# Fitting a minibinder to an Entamoeba ferredoxin

The starting design is a 94-residue minibinder that lays two helices, and the loop between them, against putative ferredoxin-2 from Entamoeba.

Starting design: SKKEVRDAVADTIELIKEPAKEIIKEEFNEEVLEVIAELAKEIVKIGKEIEKDGKVKDPKKEVKKRVSDVIDKLIEKNSGKIKEFLKKAKDKIS

Target sequence: MSKVYHTDGKTITVNTDYCIGCGACVDICPTGVLDIVNKKSTPVNIDNCCKCRECTRVCPVDALTVD

Backbone model:
């Protein structure tokens, strides 16, 4: 199952079946977009996203997409 | 610098993605995902330690060195296809 988070001009998709909450994406994000909620990576501040895609780079299971 | 350490972490994780995709295609289950995530968590932890230390001259080389040691320990704990994934991951970061 994938959850889609959208705001003006930004979309983050999280595949919650693949994500097991390792926290790598939370730690790498420079603007505090992500947090671990219910053991899954969750965009809690999507407006802060700068589309750097560092979170996608560090996810070993490719559970995150930033458009 | 902090950016240099973060780039080293991301580059190291990027190198293990191909072996991770291969084992997921072969055996999509919770045990496989947990080992992959454990390795990723350890890589991020090593980066945080290097940032906190502040005395490491070559973060990329040091990340690779410490990750290789982590993989060796994980290889000892695992068998079968998971062990083969770990060996491939070690080869990629060498």
């Amino acid at each position: 199952m994938s959850k889609v988070y959208h705001t003006d001009g930004k979309t983050i998709t999280v595949n919650t079946d693949y994500c097991i909450g390792c926290g790598a994406c939370v730690d790498i994000c420079p603007t505090g977009v992500l947090d671990i909620v219910n053991k899954k990576s969750t965009p809690v501040n999507i407006d802060n996203c700068c589309k750097c895609r560092e979170c996608t780079r560090v996810c070993p299971v490719d559970a995150l997409t930033v458009d | 610098s902090k950016k240099e350490v973060r780039d080293a972490v991301a580059d190291t994780i990027e190198l293990i993605k191909e072996p991770a995709k291969e084992i997921i295609k072969e055996e999509f289950n919770e045990e496989v995902l947990e080992v992959i995530a454990e390795l990723a968590k350890e890589i991020v932890k090593i980066g945080k330690e290097i940032e906190k230390d502040g005395k490491v001259k070559d973060p990329k080389k040091e990340v690779k060195k410490r990750v290789s040691d982590v993989i060796d320990k994980l290889i000892e704990k695992n068998s079968g296809k998971i062990k083969e994934f770990l060996k491939k991951a070690k080869d990629k970061i060498s």

Helix 1 runs past the target's Ile28, Val58 and Pro60 and forms salt bridges with its Arg57 and Asp62. The loop meets target Tyr18, and helix 2 covers target Ile20, Cys22, Ala24, Asp27 and Pro60.

Every structure and outcome here is a prediction, with no affinity measurement behind it. Each variant is built on the best design so far, called the baseline, and compared with it. Mutations are always in the binder.

## Helix 2 and the connecting loop

Q: Binder Phe28 rests on target Tyr18, Ala37 on target Ile20, and Val44 on target Ala24 and Asp27. What does F28L/A37Y/V44H do?

A: Predicted affinity is about the same, and the starting design remains the baseline. The new Tyr37 hydrogen-bonds to the backbone of target Tyr18 and lies against target Ile20, Cys22, Pro60 and Val61. Binder Leu28 keeps the Tyr18 contact, while His44 shifts to target Val58. A broader footprint brings no clear benefit, perhaps because gains and costs cancel.

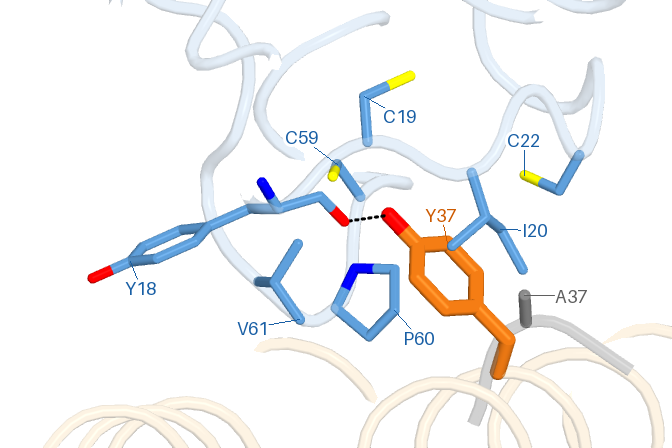
A37Y, with the old side chain in gray, the new one in orange, and target residues including Tyr18, Ile20, Cys22 and Pro60 in blue. Here and below, any dashes link polar atoms that lie close in one sampled model; the text goes by what most predictions agree on, which may be fewer bonds.

Q: Binder Lys41 touches target Cys22, about a turn from where Val44 meets target Ala24 and Asp27. How does K41R/V44H fare?

A: Predicted affinity falls. Binder Arg41 still touches Cys22, and His44 hydrogen-bonds to target Asp27 but leaves Ala24. That polar bond may be a poor trade for valine's nonpolar contact, though neither mutation is tested alone.

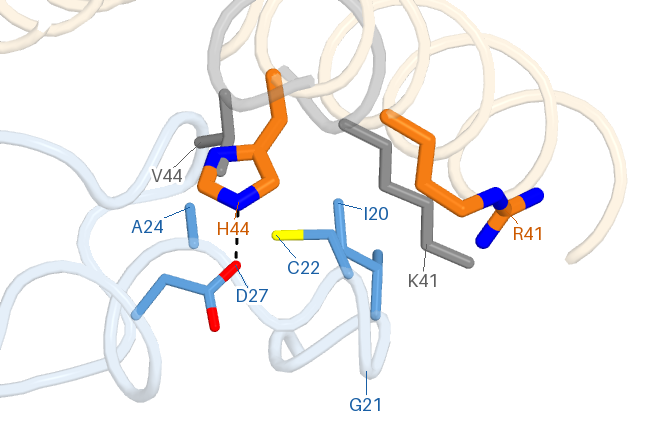
K41R and V44H near target Cys22, Ala24 and Asp27.

Q: Binder Glu34 lies against target Ile20, and Ala40 against target Pro60. What follows from E34Y/A40L?

A: By the model, this variant is less likely to bind. Binder Tyr34 finds no lasting partner. Leu40 reaches target Cys22 as well as Pro60, but binder Ile36 loses its own contact with that proline. Either the lost contact at 34 or crowding at 40 could be responsible.

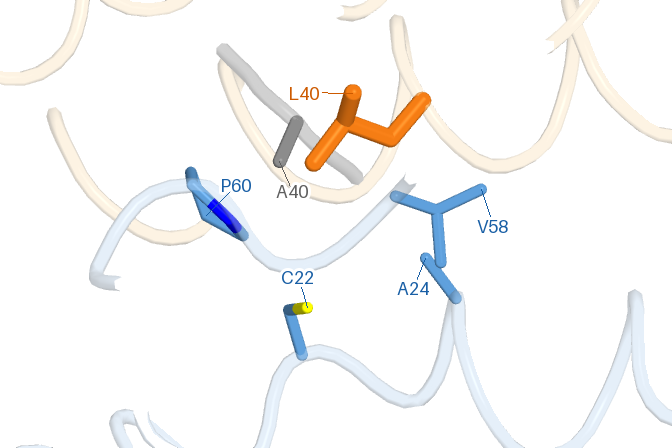
A40L among target Cys22, Ala24, Val58 and Pro60.

## Helix 1 along the target's Glu54 to Asp62

Q: Binder Ala10 touches only target Arg57. What happens with A10L alone?

A: Predicted affinity rises, and this variant becomes the baseline. Leu10 nestles against target Glu54, Arg57 and Val58, probably filling space between the valine and the carbon stems of the charged side chains. Binder Arg6 also gains a salt bridge to target Glu54 and a hydrogen bond to the backbone of target Ile28.

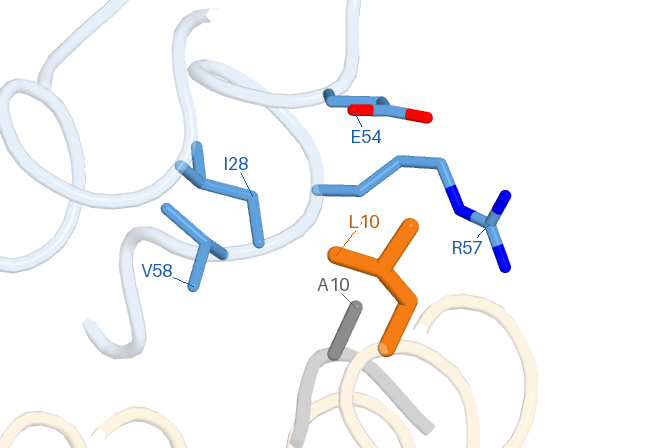
A10L beside target Ile28, Glu54, Arg57 and Val58.

Q: Beyond Leu10 and its patch, binder Ile13 touches target Val58. Binder Lys17 lies on target Pro60, pairs with Asp62, and hydrogen-bonds to the backbone of Thr56, Arg57 and Cys59. What does L10D/I13T/K17R do?

A: It lowers predicted affinity. Binder Asp10 puts a negative charge near target Glu54, Thr13 stays on Val58, and Arg17 misses the bond to target Thr56. The salt bridges from binder Arg6 and Asp11 also disappear. Repulsion and lost nonpolar contact at position 10 are plausible causes, but the other mutations may contribute.

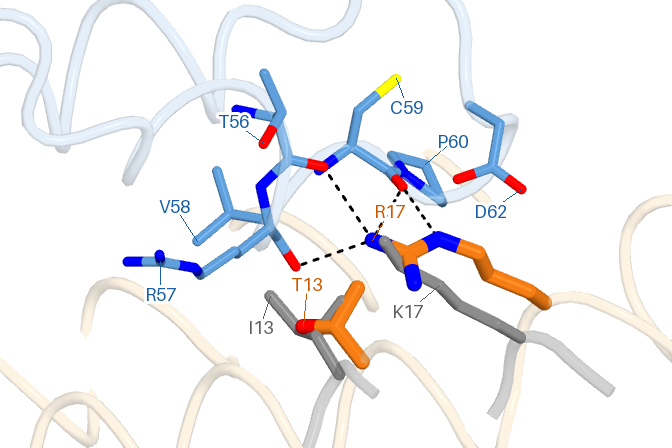
K17R and I13T with target Thr56 through Pro60, and Asp62.

Q: Binder Leu10 covers target Glu54, Arg57 and Val58, whereas binder Glu30 and Ser94 have no regular partner on the target. How does L10A/E30K/S94Q compare?

A: The model makes it less likely to bind. Ala10 retains only target Arg57, and binder Arg6 loses the bonds it gained alongside leucine. Since the new Lys30 and Gln94 also stay out of steady contact, the return to alanine is the likeliest cause.

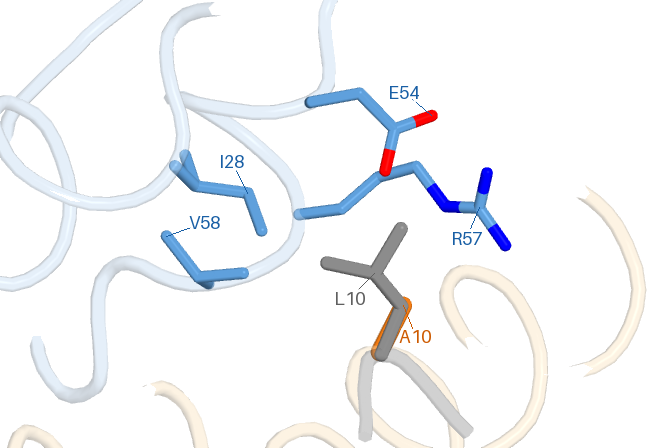
L10A beside target Ile28, Glu54, Arg57 and Val58.

Q: Binder Arg6 leans on target Ile28, bonds to its backbone and pairs with Glu54, while Ile13 meets target Val58. What is the effect of R6L/I13L?

A: Predicted affinity drops. Leu6 touches both of the arginine's partners but cannot make its polar bonds, which may explain the result. Leu13 stays on target Val58, and binder Lys17 loses its bond to target Cys59.

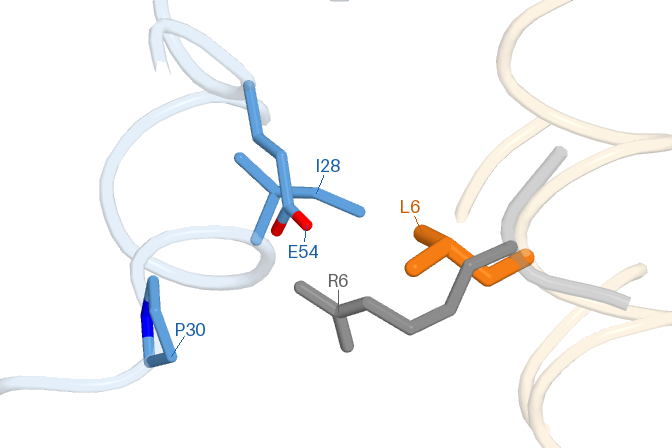
R6L near target Ile28, Pro30 and Glu54.

Q: Binder Leu10 sits on target Glu54, Arg57 and Val58, and Lys17 links the nearby target backbone with Asp62. Where does L10H/K17M lead?

A: Predicted affinity falls sharply. The model cannot place the binder reliably, so there are no new contacts to read. Methionine cannot reproduce lysine's charge or donate its hydrogen bonds, and histidine is more polar than leucine, so both footholds may be weakened at once.

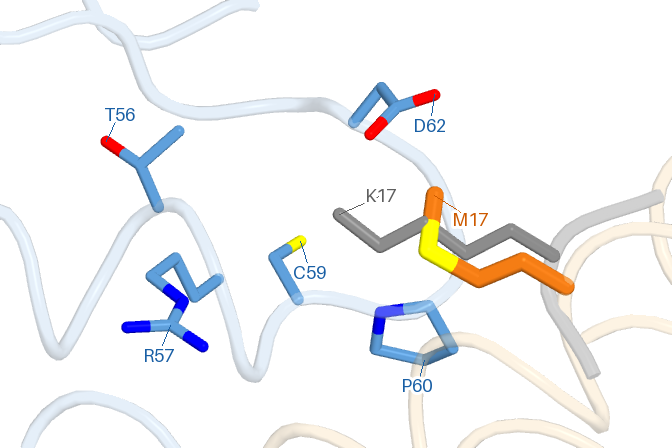
K17M with target Thr56, Arg57, Cys59, Pro60 and Asp62.

Q: Binder Ala20 only grazes target Pro60, as Lys21 does target Asp62, while Leu10 holds its patch by target Val58. What comes of L10N/A20L/K21H?

A: This variant is far less likely to bind, by the model. Leu20 settles on target Pro60 and His21 hydrogen-bonds to target Asp62, but Asn10 hardly reaches its neighbors. Binder Arg6 and Lys17 lose their bonds to the backbone of target Ile28 and Thr56, respectively. Losing Leu10 probably matters, though the contacts do not fully explain so large a fall.

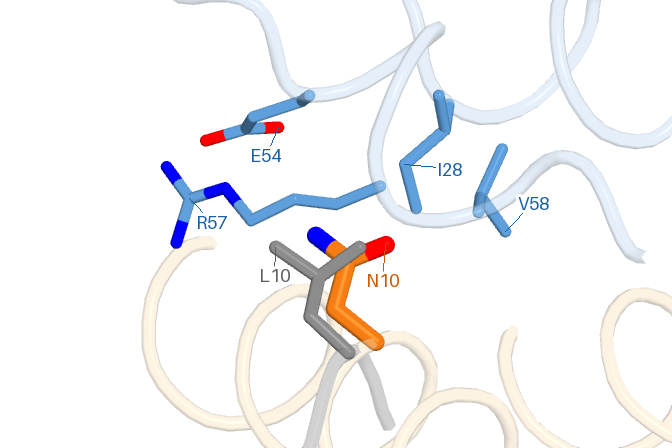
L10N beside target Ile28, Glu54, Arg57 and Val58.

## Both helices around the target's Asp27 and Pro60

Q: In the baseline, which still carries only A10L, binder Val44 rests on target Ala24. What does V44F change?

A: Predicted affinity falls. Phe44 reaches target Asp27, Ile28 and Val58, but binder Arg6 loses its hold on that isoleucine and Leu10 slips off target Glu54. The ring seems to win its contacts at helix 1's expense.

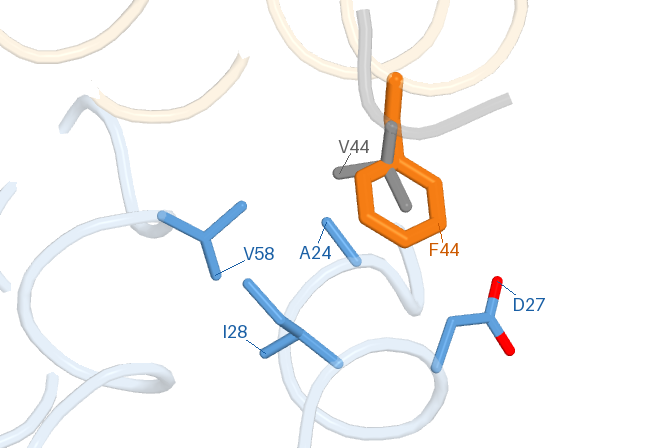
V44F among target Ala24, Asp27, Ile28 and Val58.

Q: Binder Glu4 has no lasting target contact, Ala20 brushes target Pro60, and Lys41 now only skims target Cys22. How does E4S/A20M/K41R fare?

A: It is more likely to bind, by the model, and all three mutations join A10L in the baseline. Met20 lies against target Pro60, and Arg41 bonds to the backbone of target Cys22 and pairs with Asp27. Ser4 has no steady partner, while binder Asp7 and Glu14 gain salt bridges to target Arg57. The longer reach at 20 and 41 may help, but the credit cannot be divided, and K41R also appears in an earlier, lower-ranked variant.

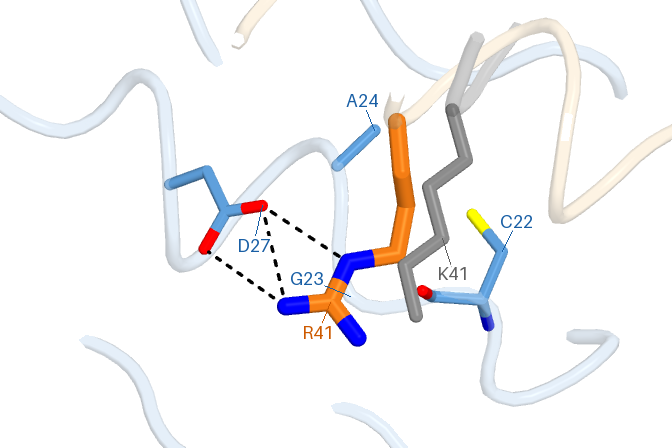
K41R near target Cys22, Gly23, Ala24 and Asp27.

Q: Binder Ile13 touches target Val58, Lys21 now pairs with target Asp62, and Val44 meets target Asp27 and Ile28. What about I13L/K21A/V44A?

A: Predicted affinity goes down. Leu13 keeps target Val58, but Ala21 gives up the salt bridge and Ala44 touches only target Ala24. The bridges from binder Asp7 and Glu14 to target Arg57 also go. Lost charge pairing and reduced packing are both reasonable explanations.

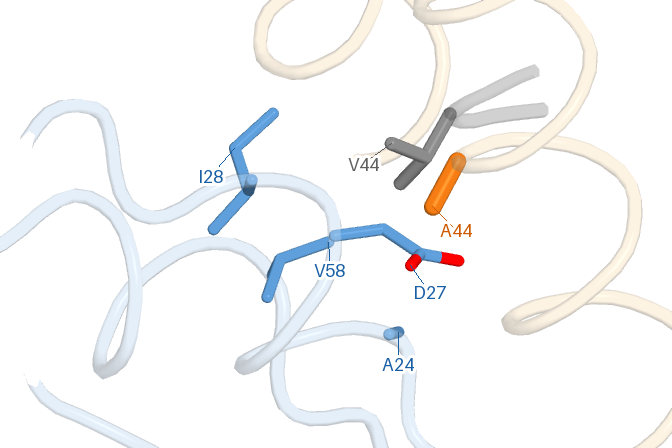
V44A among target Ala24, Asp27, Ile28 and Val58.

## The loop and the surface around target Val58

Q: Binder Ile13 still sits on target Val58, and the loop's Phe28 no longer has a steady partner. What does I13M/F28R do?

A: Predicted affinity rises, and both mutations enter the baseline. Arg28 hydrogen-bonds to the backbone of target Asp17 and Tyr18, while Met13 keeps target Val58. Binder Arg41 loses its polar bonds, which suggests they are dispensable. The new loop attachment may explain the gain, though a better fit from methionine cannot be excluded.

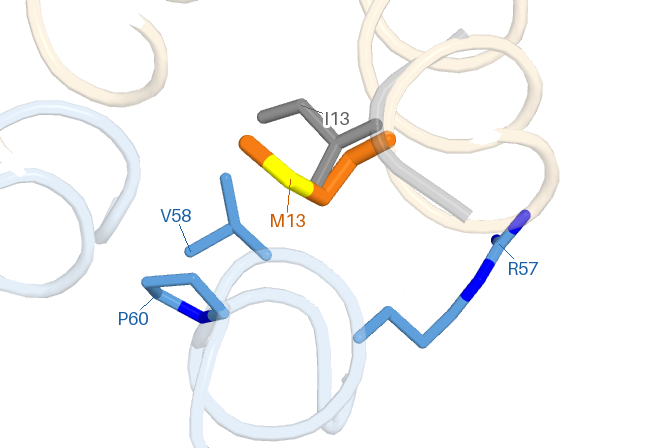
I13M beside target Arg57, Val58 and Pro60.

Q: Binder Ala40 rests on target Pro60. What happens with A40W alone?

A: Predicted affinity falls steeply. Trp40 touches target Val58 and Pro60 and bonds to the Val58 backbone, while binder Lys17 loses its bond to target Thr56. These changes hardly account for the size of the fall. Together with the A40L variant, the result suggests that there is little room here.

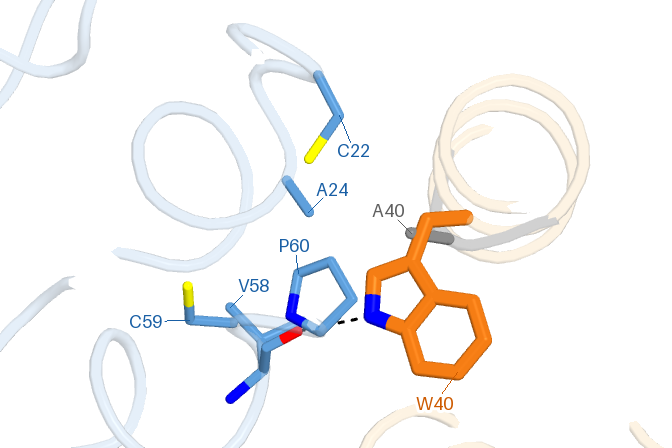
A40W among target Cys22, Ala24, Val58, Cys59 and Pro60.

Q: Binder Asp7 now just brushes target Arg57. Binder Lys17 bonds to the backbone of target Thr56, Arg57 and Cys59 and pairs with Asp62. How does D7Y/K17R compare?

A: By the model, binding becomes less likely. Tyr7 remains at the fringe of target Arg57. Arg17 keeps the salt bridge but again misses target Thr56. Lysine's compact amino group may fit this cluster of backbone oxygens better than arginine's flat tip, although K17R is never tested alone.

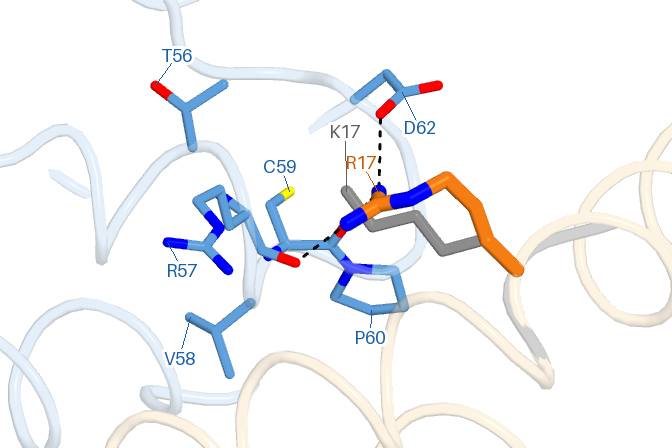
K17R with target Thr56, Arg57, Cys59 and Asp62.

Q: Binder Arg28 bonds to the backbone of target Asp17 and Tyr18, and its neighbor Asn29 has no regular target contact. What follows from R28K/N29S?

A: Predicted affinity is essentially unchanged, and the baseline stays. Lys28 only grazes target Asp17, and Ser29 finds no lasting partner. The loop's hydrogen bonds thus seem to matter little, so the earlier gain may owe more to positive charge at 28, or to Met13.

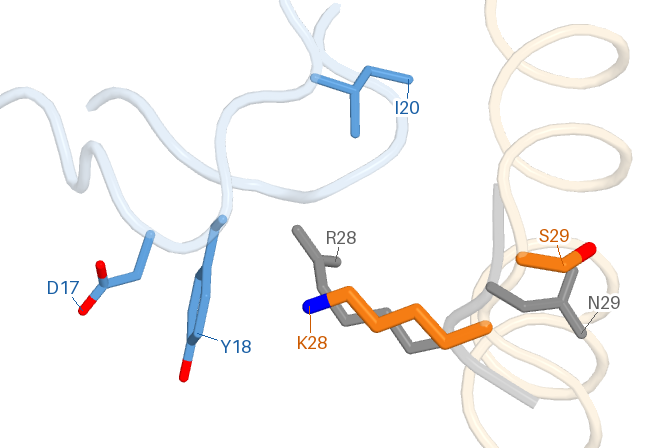
R28K and N29S near target Asp17, Tyr18 and Ile20.

## The whole interface

The best design carries E4S/A10L/I13M/A20M/F28R/K41R. Its predicted affinity is far above that of the starting design, and its interface is modelled with confidence.

Final design: SKKSVRDAVLDTMELIKEPMKEIIKEERNEEVLEVIAELAREIVKIGKEIEKDGKVKDPKKEVKKRVSDVIDKLIEKNSGKIKEFLKKAKDKIS

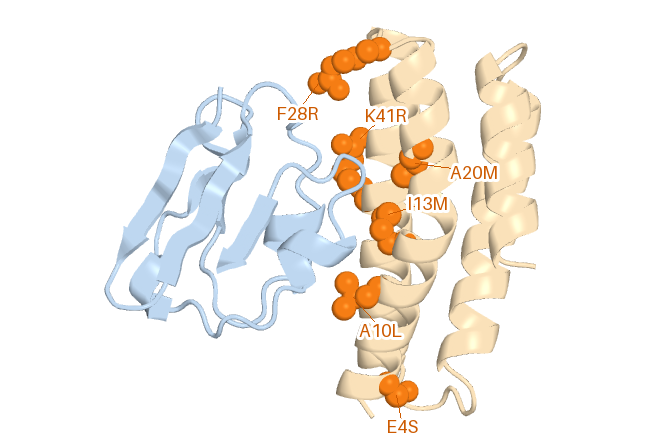
The final complex, with the target in pale blue, the binder in pale orange, and side chains that differ from the start as orange spheres.

The predictions favor an interface carried largely by helix 1. The clearest preference is for leucine at binder position 10, against target Glu54, Arg57 and Val58. On either side, they favor Arg6 and Lys17, each joining target backbone to an acidic side chain, Glu54 and Asp62 respectively. Binder Asp11 and Lys21 add salt bridges to target Arg57 and Asp62. Methionines at 13 and 20, over target Val58 and Pro60, and a positive residue at loop position 28 are supported only in combination with other mutations.

On helix 2, the predictions favor a small alanine at 40 against target Pro60 and a medium, nonpolar valine at 44 against target Ala24 and Asp27. Binder Arg41 lies on target Cys22, and Lys48 pairs with target Asp27. The modelled results argue against small, polar or acidic residues at 10, replacing Arg6 or Lys17, and bulk at 40 or 44, even when the larger side chain makes new contacts of its own.